Mutations in an antibody Fv modelled against Bacillus subtilis YqjB

The surface that the binder covers consists mainly of loops, with small contributions from helix and strand. It lies on the catalytic domain of YqjB, a putative L,D-transpeptidase from Bacillus subtilis. All structures and binding effects described here are computed by a predictive model, and none is measured at the bench.

Target sequence: PYVIVNKRTNELAVILDNKVEGVYSVATGKTDDLTPEGEFSVTVKAENPYYRKKNIEGGSPDNPLGARWIGFDAKGTDGRIYGIHGTNREESVGKFVSNGCIRMHNDEVVHLFQTIPVGTRVLIT

Starting Fv: VH: QITLKESGPTLVKPTQTLTLTCTVSGFDLTDHSVNWIRQPPGKALEWLGVIWASGKGYYNAAFMSRLTITKDNSKNQVVLTMNNMDPVDTATYYCARTPERTDDYGFEYWGQGTLVTVSS VL: DIQMTQSPSSLSASVGDRVTITCKASQDIDRFLAWYQQKPGKAPKLLIYDADTLHTGVPDRFSGSGYGTDFTFTISSLQPEDIATYFCQQDDTVQSTFGQGTKLEIK

Residues are numbered sequentially along each chain, not by an antibody scheme. Each trial is compared with the parent sequence, the best design up to that point. The starting Fv has no reliable pose on the target, so its contacts cannot be assigned.

1. Heavy p.His32Tyr exchanges a CDR-H1 imidazole, whose partners are unknown, for a larger phenol. The mutation is predicted to be neutral, and the parent sequence stands. The pose remains uncertain with either ring.

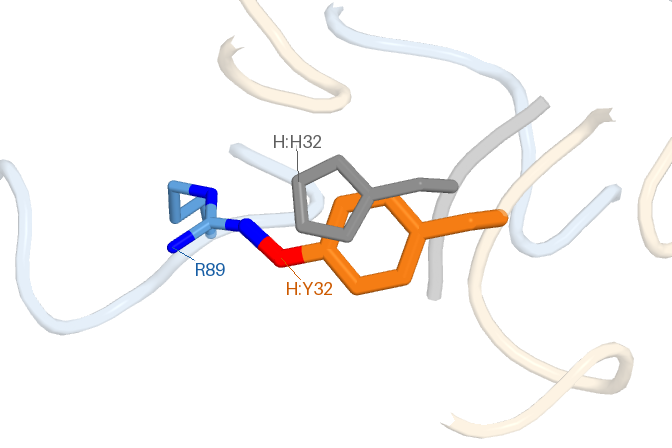
Heavy p.His32Tyr, with the old side chain in gray, the new one in orange and target Arg89 in blue. The close-ups each come from a single predicted structure, whose polar contacts are dashed; the text goes by what most predictions agree on, which may be fewer bonds.

2. Heavy p.Asp31Glu + heavy p.His32Tyr + light p.Phe32Asn lengthens an acid and enlarges a ring in CDR-H1, while replacing a CDR-L1 ring with an amide. Predicted binding is essentially unchanged, and none is retained. Without a settled pose, individually neutral mutations cannot be told from opposing ones.

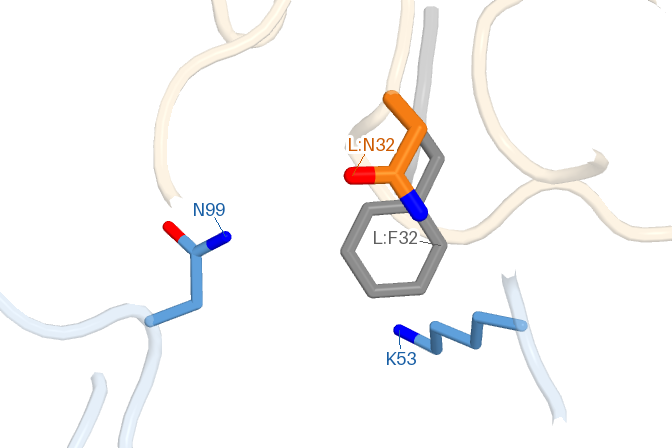
Light p.Phe32Asn with target Lys53 and Asn99.

3. Heavy p.Thr102Glu puts a longer, negatively charged side chain in place of a small polar one in CDR-H3. The calculation has no real preference, so threonine stays. The added charge alone does not define a pose.

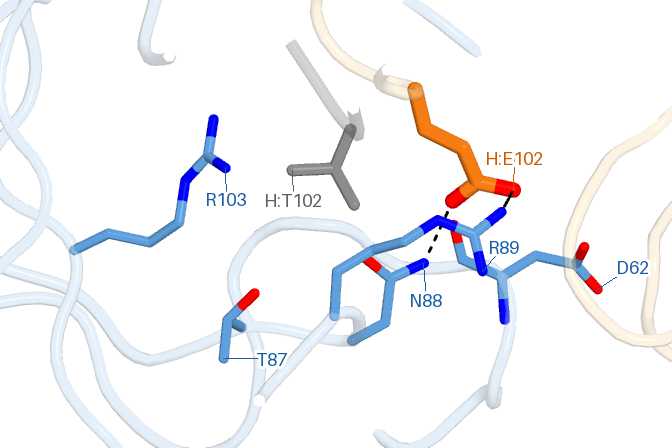
Heavy p.Thr102Glu with target Asp62, Arg89 and Arg103.

4. In CDR-H2, heavy p.Trp52Lys trades a broad indole for a flexible cation. Predicted binding is weaker, and tryptophan is kept. Loss of aromatic surface is a plausible cause, although no dependable contacts confirm it.

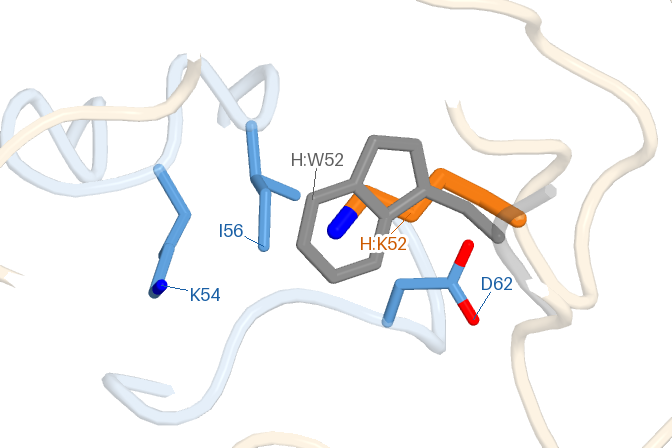
Heavy p.Trp52Lys with target Lys54, Ile56 and Asp62.

5. Heavy p.Thr102Tyr returns to the CDR-H3 threonine with a bulky aromatic residue. It is disfavored by the calculation and discarded. Since glutamate is tolerated here, the rigid ring may be harder to accommodate, but the pose is unresolved.

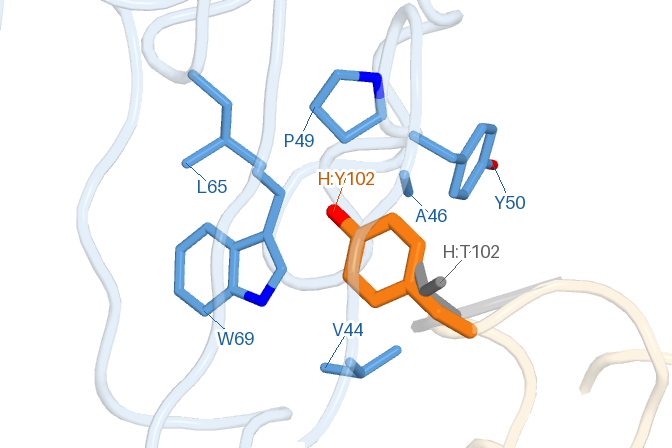
Heavy p.Thr102Tyr, with the old binder laid onto the new pose, and target Pro49, Tyr50 and Trp69.

6. Light p.Val94Trp greatly enlarges a hydrophobic side chain in CDR-L3. The mutation is predicted to be deleterious, and valine remains. Crowding is a possible reason, inferred from size alone.

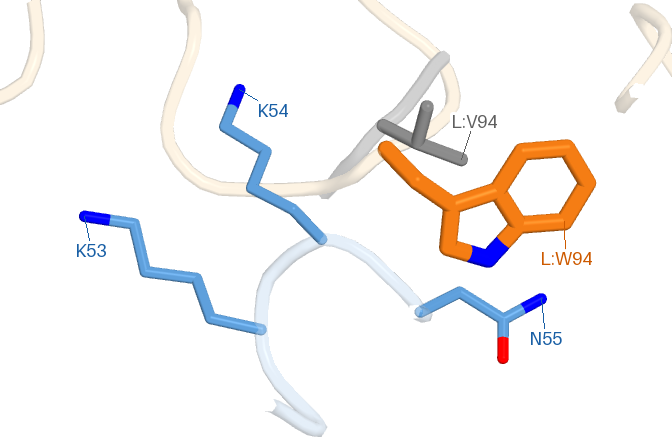
Light p.Val94Trp with target Lys53, Lys54 and Asn55.

7. Heavy p.Lys56His replaces a CDR-H2 cation with a shorter, mostly uncharged ring. Predicted binding stays about the same, and the mutation is not adopted. The Fv still lacks a clear placement.

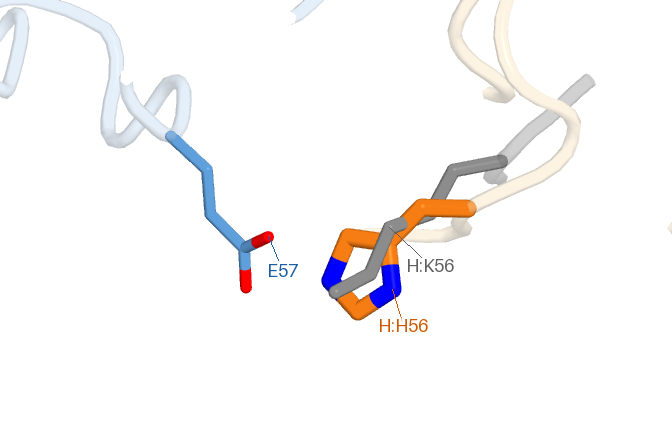
Heavy p.Lys56His with target Glu57.

8. Heavy p.Asp104Leu converts a CDR-H3 carboxylate into a branched hydrocarbon. The calculation disfavors it, so aspartate is retained. The charge or hydrogen bonding of the acid may matter, though neither model reliably identifies a partner.

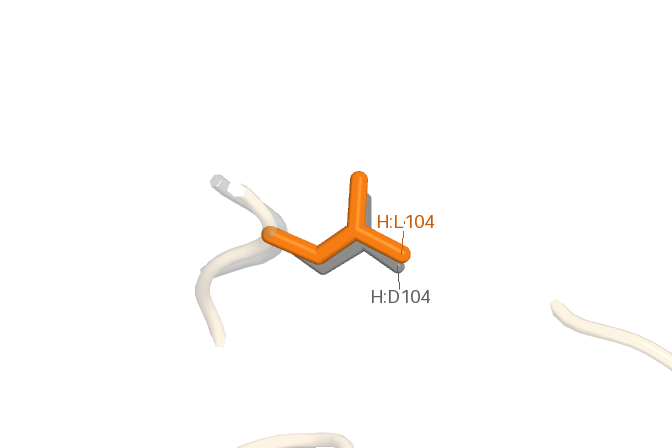
Heavy p.Asp104Leu, with the old binder laid onto the new pose and no target residue near enough to draw.

9. Light p.Thr93Ile keeps a branched side chain in CDR-L3 but removes its hydroxyl. Predicted binding weakens, and the parent sequence is unchanged. The position may prefer a polar residue, but there are no trustworthy contacts to show why.

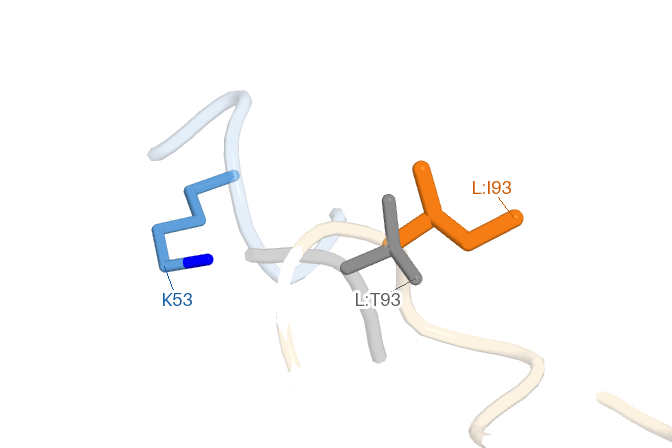
Light p.Thr93Ile with target Lys53.

10. In CDR-L2, light p.Thr53Met substitutes a long nonpolar side chain for a short polar one. The predicted effect is neutral, and threonine stays. The pose is no better defined.

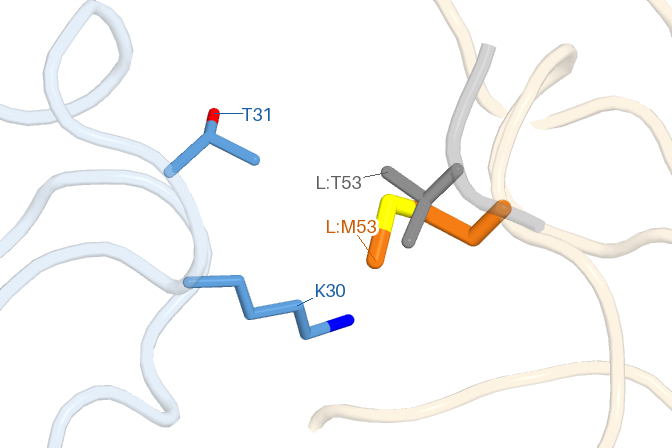
Light p.Thr53Met with target Lys30 and Thr31.

11. Heavy p.Thr102Asp + heavy p.Asp103Leu + heavy p.Tyr105Ile shifts an acid along CDR-H3, introduces aliphatic side chains and removes a phenol. The combination is predicted to be deleterious and is dropped. No reliable pose emerges, and the loss cannot be assigned to any single mutation.

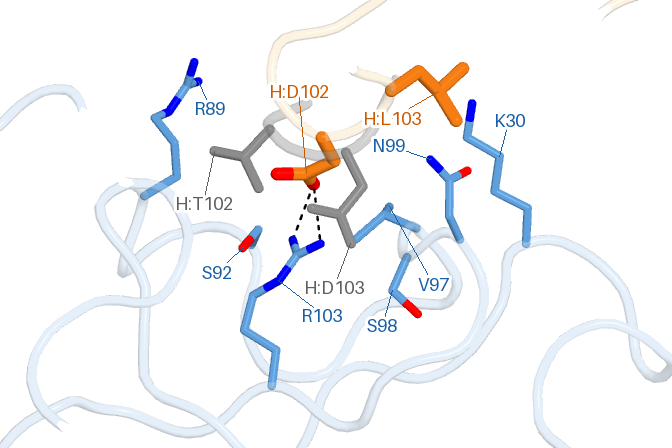
Heavy p.Thr102Asp + heavy p.Asp103Leu with target Lys30, Arg89, Asn99 and Arg103.

12. Light p.Phe32Asn, on its own, replaces the CDR-L1 phenyl ring, which has no assignable partner. Predicted binding is stronger, and this variant becomes the parent sequence. A pose is now discernible, in which light Asn32 hydrogen bonds to target Lys53. A small amide probably suits this lysine better than a nonpolar ring does. The same mutation brings no net gain in trial 2, which suggests that the accompanying heavy mutations offset it there.

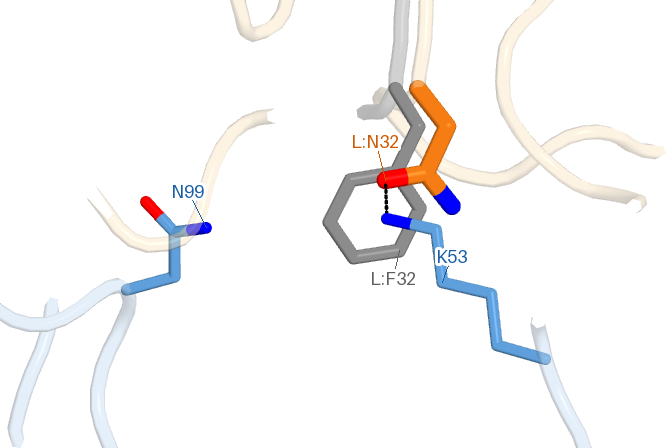
Light p.Phe32Asn with target Lys53 and Asn99.

13. Heavy p.His32Gln + heavy p.Tyr58Ser + heavy p.Tyr105Ile alters each heavy CDR. In the parent sequence, heavy His32 hydrogen bonds to target Arg89, heavy Tyr58 rests against target Asn55, and heavy Tyr105 lies against target Lys54. The modelled interface deteriorates, and the set is rejected. The pose becomes uncertain again, perhaps because the smaller replacements lack the flat surfaces of the rings, although their effects are not separated.

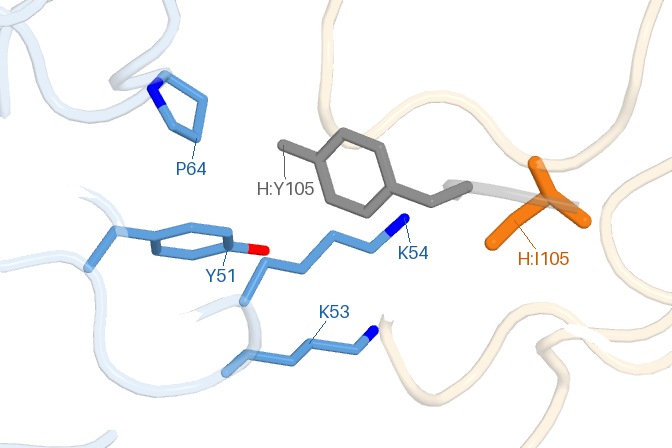
Heavy p.Tyr105Ile with target Tyr51, Lys53, Lys54 and Pro64.

14. Heavy p.Arg101Tyr + heavy p.Thr102Glu + light p.Ser96Asp changes CDR-H3 and CDR-L3 together. Heavy Arg101 only grazes target Val97, and neither heavy Thr102 nor light Ser96 has a consistent target partner. The modelled interface improves greatly, and all three mutations enter the parent sequence. Heavy Tyr101 now nestles against target Arg89, Ser92, Val97 and Arg103. Heavy Glu102 forms a salt bridge and a backbone hydrogen bond with target Lys54, lying against both that lysine and target Pro64, while light Asp96 makes no persistent contact. Elsewhere, heavy Glu100 gains a salt bridge to target Arg89, heavy Asp104 a hydrogen bond to target Asn99, and light Asp92 a backbone hydrogen bond to target Arg52. In exchange, target Lys30 loses its packing with light Tyr49 and its salt bridge with light Asp50, and target Lys54 loses its salt bridge with light Asp91. Removing a cation and adding acids plausibly suits this basic surface. No mutation can take sole credit, however, and heavy p.Thr102Glu alone is neutral in the earlier background of trial 3.

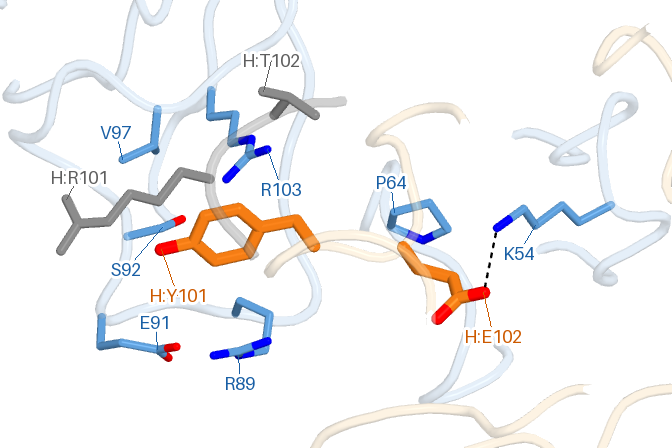
Heavy p.Arg101Tyr + heavy p.Thr102Glu, with the old binder laid onto the new pose, and target Lys54, Pro64, Arg89, Val97 and Arg103.

15. Light p.Thr93Asp places an acid at a CDR-L3 position that just brushes target Lys53. Predicted binding is slightly stronger, and the mutation is carried forward. The aspartate touches that lysine just as lightly, so contacts do not explain the gain. Longer-range attraction to the basic loop is possible, and would be consistent with nonpolar isoleucine faring worse in trial 9.

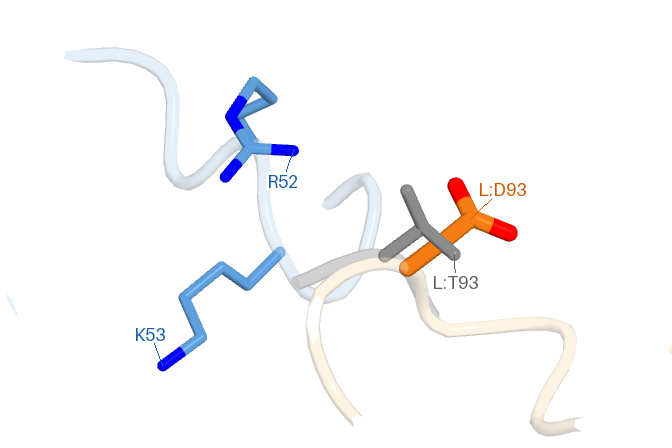
Light p.Thr93Asp with target Arg52 and Lys53.

16. Heavy p.Ser54Asn enlarges a CDR-H2 residue that engages target Asp62 through backbone and side-chain hydrogen bonds. The mutation is strongly disfavored by the calculation, and serine is kept. The variant has no dependable pose, possibly because the amide cannot reproduce the close geometry of the small hydroxyl.

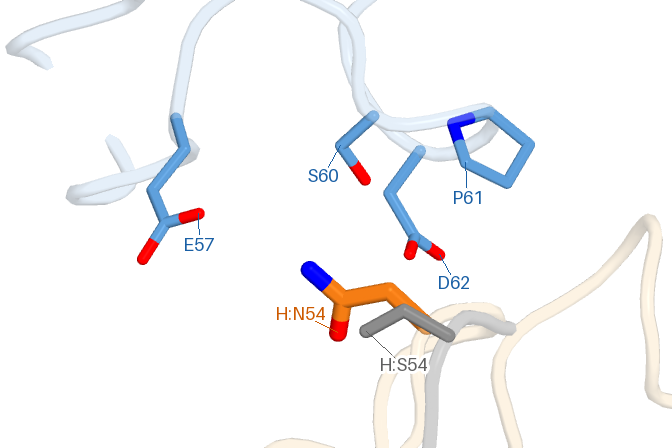
Heavy p.Ser54Asn, with the old binder laid onto the new pose, and target Glu57, Ser60, Pro61 and Asp62.

17. Heavy p.Trp52Leu shrinks the CDR-H2 side chain that lies across target Lys54, Ile56 and Asp62. Predicted binding is far weaker, so tryptophan remains. The Fv can no longer be placed with confidence. Since lysine is also disfavored here, the position probably needs the breadth of the indole, and hydrophobicity alone seems insufficient.

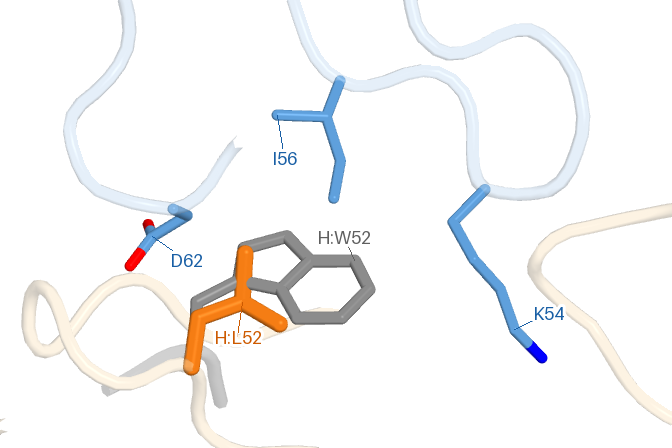
Heavy p.Trp52Leu with target Lys54, Ile56 and Asp62.

The best design overall comes from trial 15 and carries heavy p.Arg101Tyr + heavy p.Thr102Glu + light p.Phe32Asn + light p.Thr93Asp + light p.Ser96Asp. Its predicted binding is far stronger than that of the starting Fv, although the interface is modelled with only moderate confidence.

Final Fv: VH: QITLKESGPTLVKPTQTLTLTCTVSGFDLTDHSVNWIRQPPGKALEWLGVIWASGKGYYNAAFMSRLTITKDNSKNQVVLTMNNMDPVDTATYYCARTPEYEDDYGFEYWGQGTLVTVSS VL: DIQMTQSPSSLSASVGDRVTITCKASQDIDRNLAWYQQKPGKAPKLLIYDADTLHTGVPDRFSGSGYGTDFTFTISSLQPEDIATYFCQQDDDVQDTFGQGTKLEIK

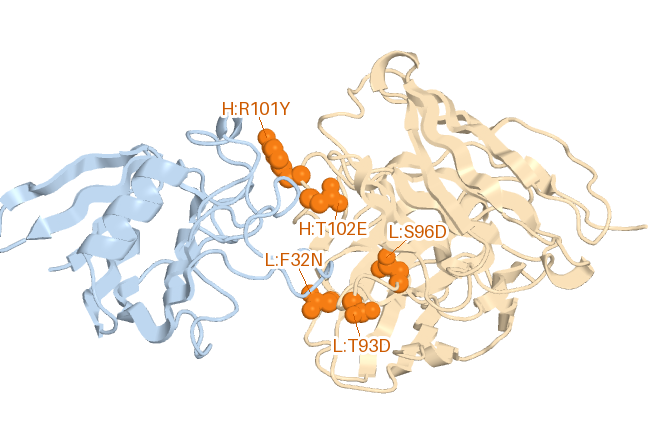
The final complex, with the target in pale blue, the binder in pale orange and the side chains that differ from the start as orange spheres.

The predictions favor a binder that meets the lysines and arginines of this surface with acids and well-placed aromatic rings. In CDR-H3, heavy Glu100, Glu102, Asp103 and Asp104 form salt bridges with target Arg89, Lys54, Arg103 and Lys30, respectively. Heavy Tyr101 covers the patch around target Val97, and heavy Tyr105 lies against target Lys53 and Asn99. In CDR-H2, the calculation favors the broad ring of heavy Trp52 and the small hydroxyl of heavy Ser54 beside target Asp62, while heavy Tyr58 engages target Asn55.

The light chain contributes mainly polar contacts, with light Asn32 meeting target Lys53, light Asp92 pairing with target Arg52, and light Arg31 hydrogen bonding to target Tyr82. The compact light Val94 bonds backbone to backbone with target Lys53, and an acid at light position 93 is slightly favored. The predictions argue most strongly against shrinking heavy Trp52 or enlarging heavy Ser54. With less structural support, they also disfavor hydrophobic replacements at heavy position 104 and light position 93, and bulky rings at heavy position 102 and light position 94.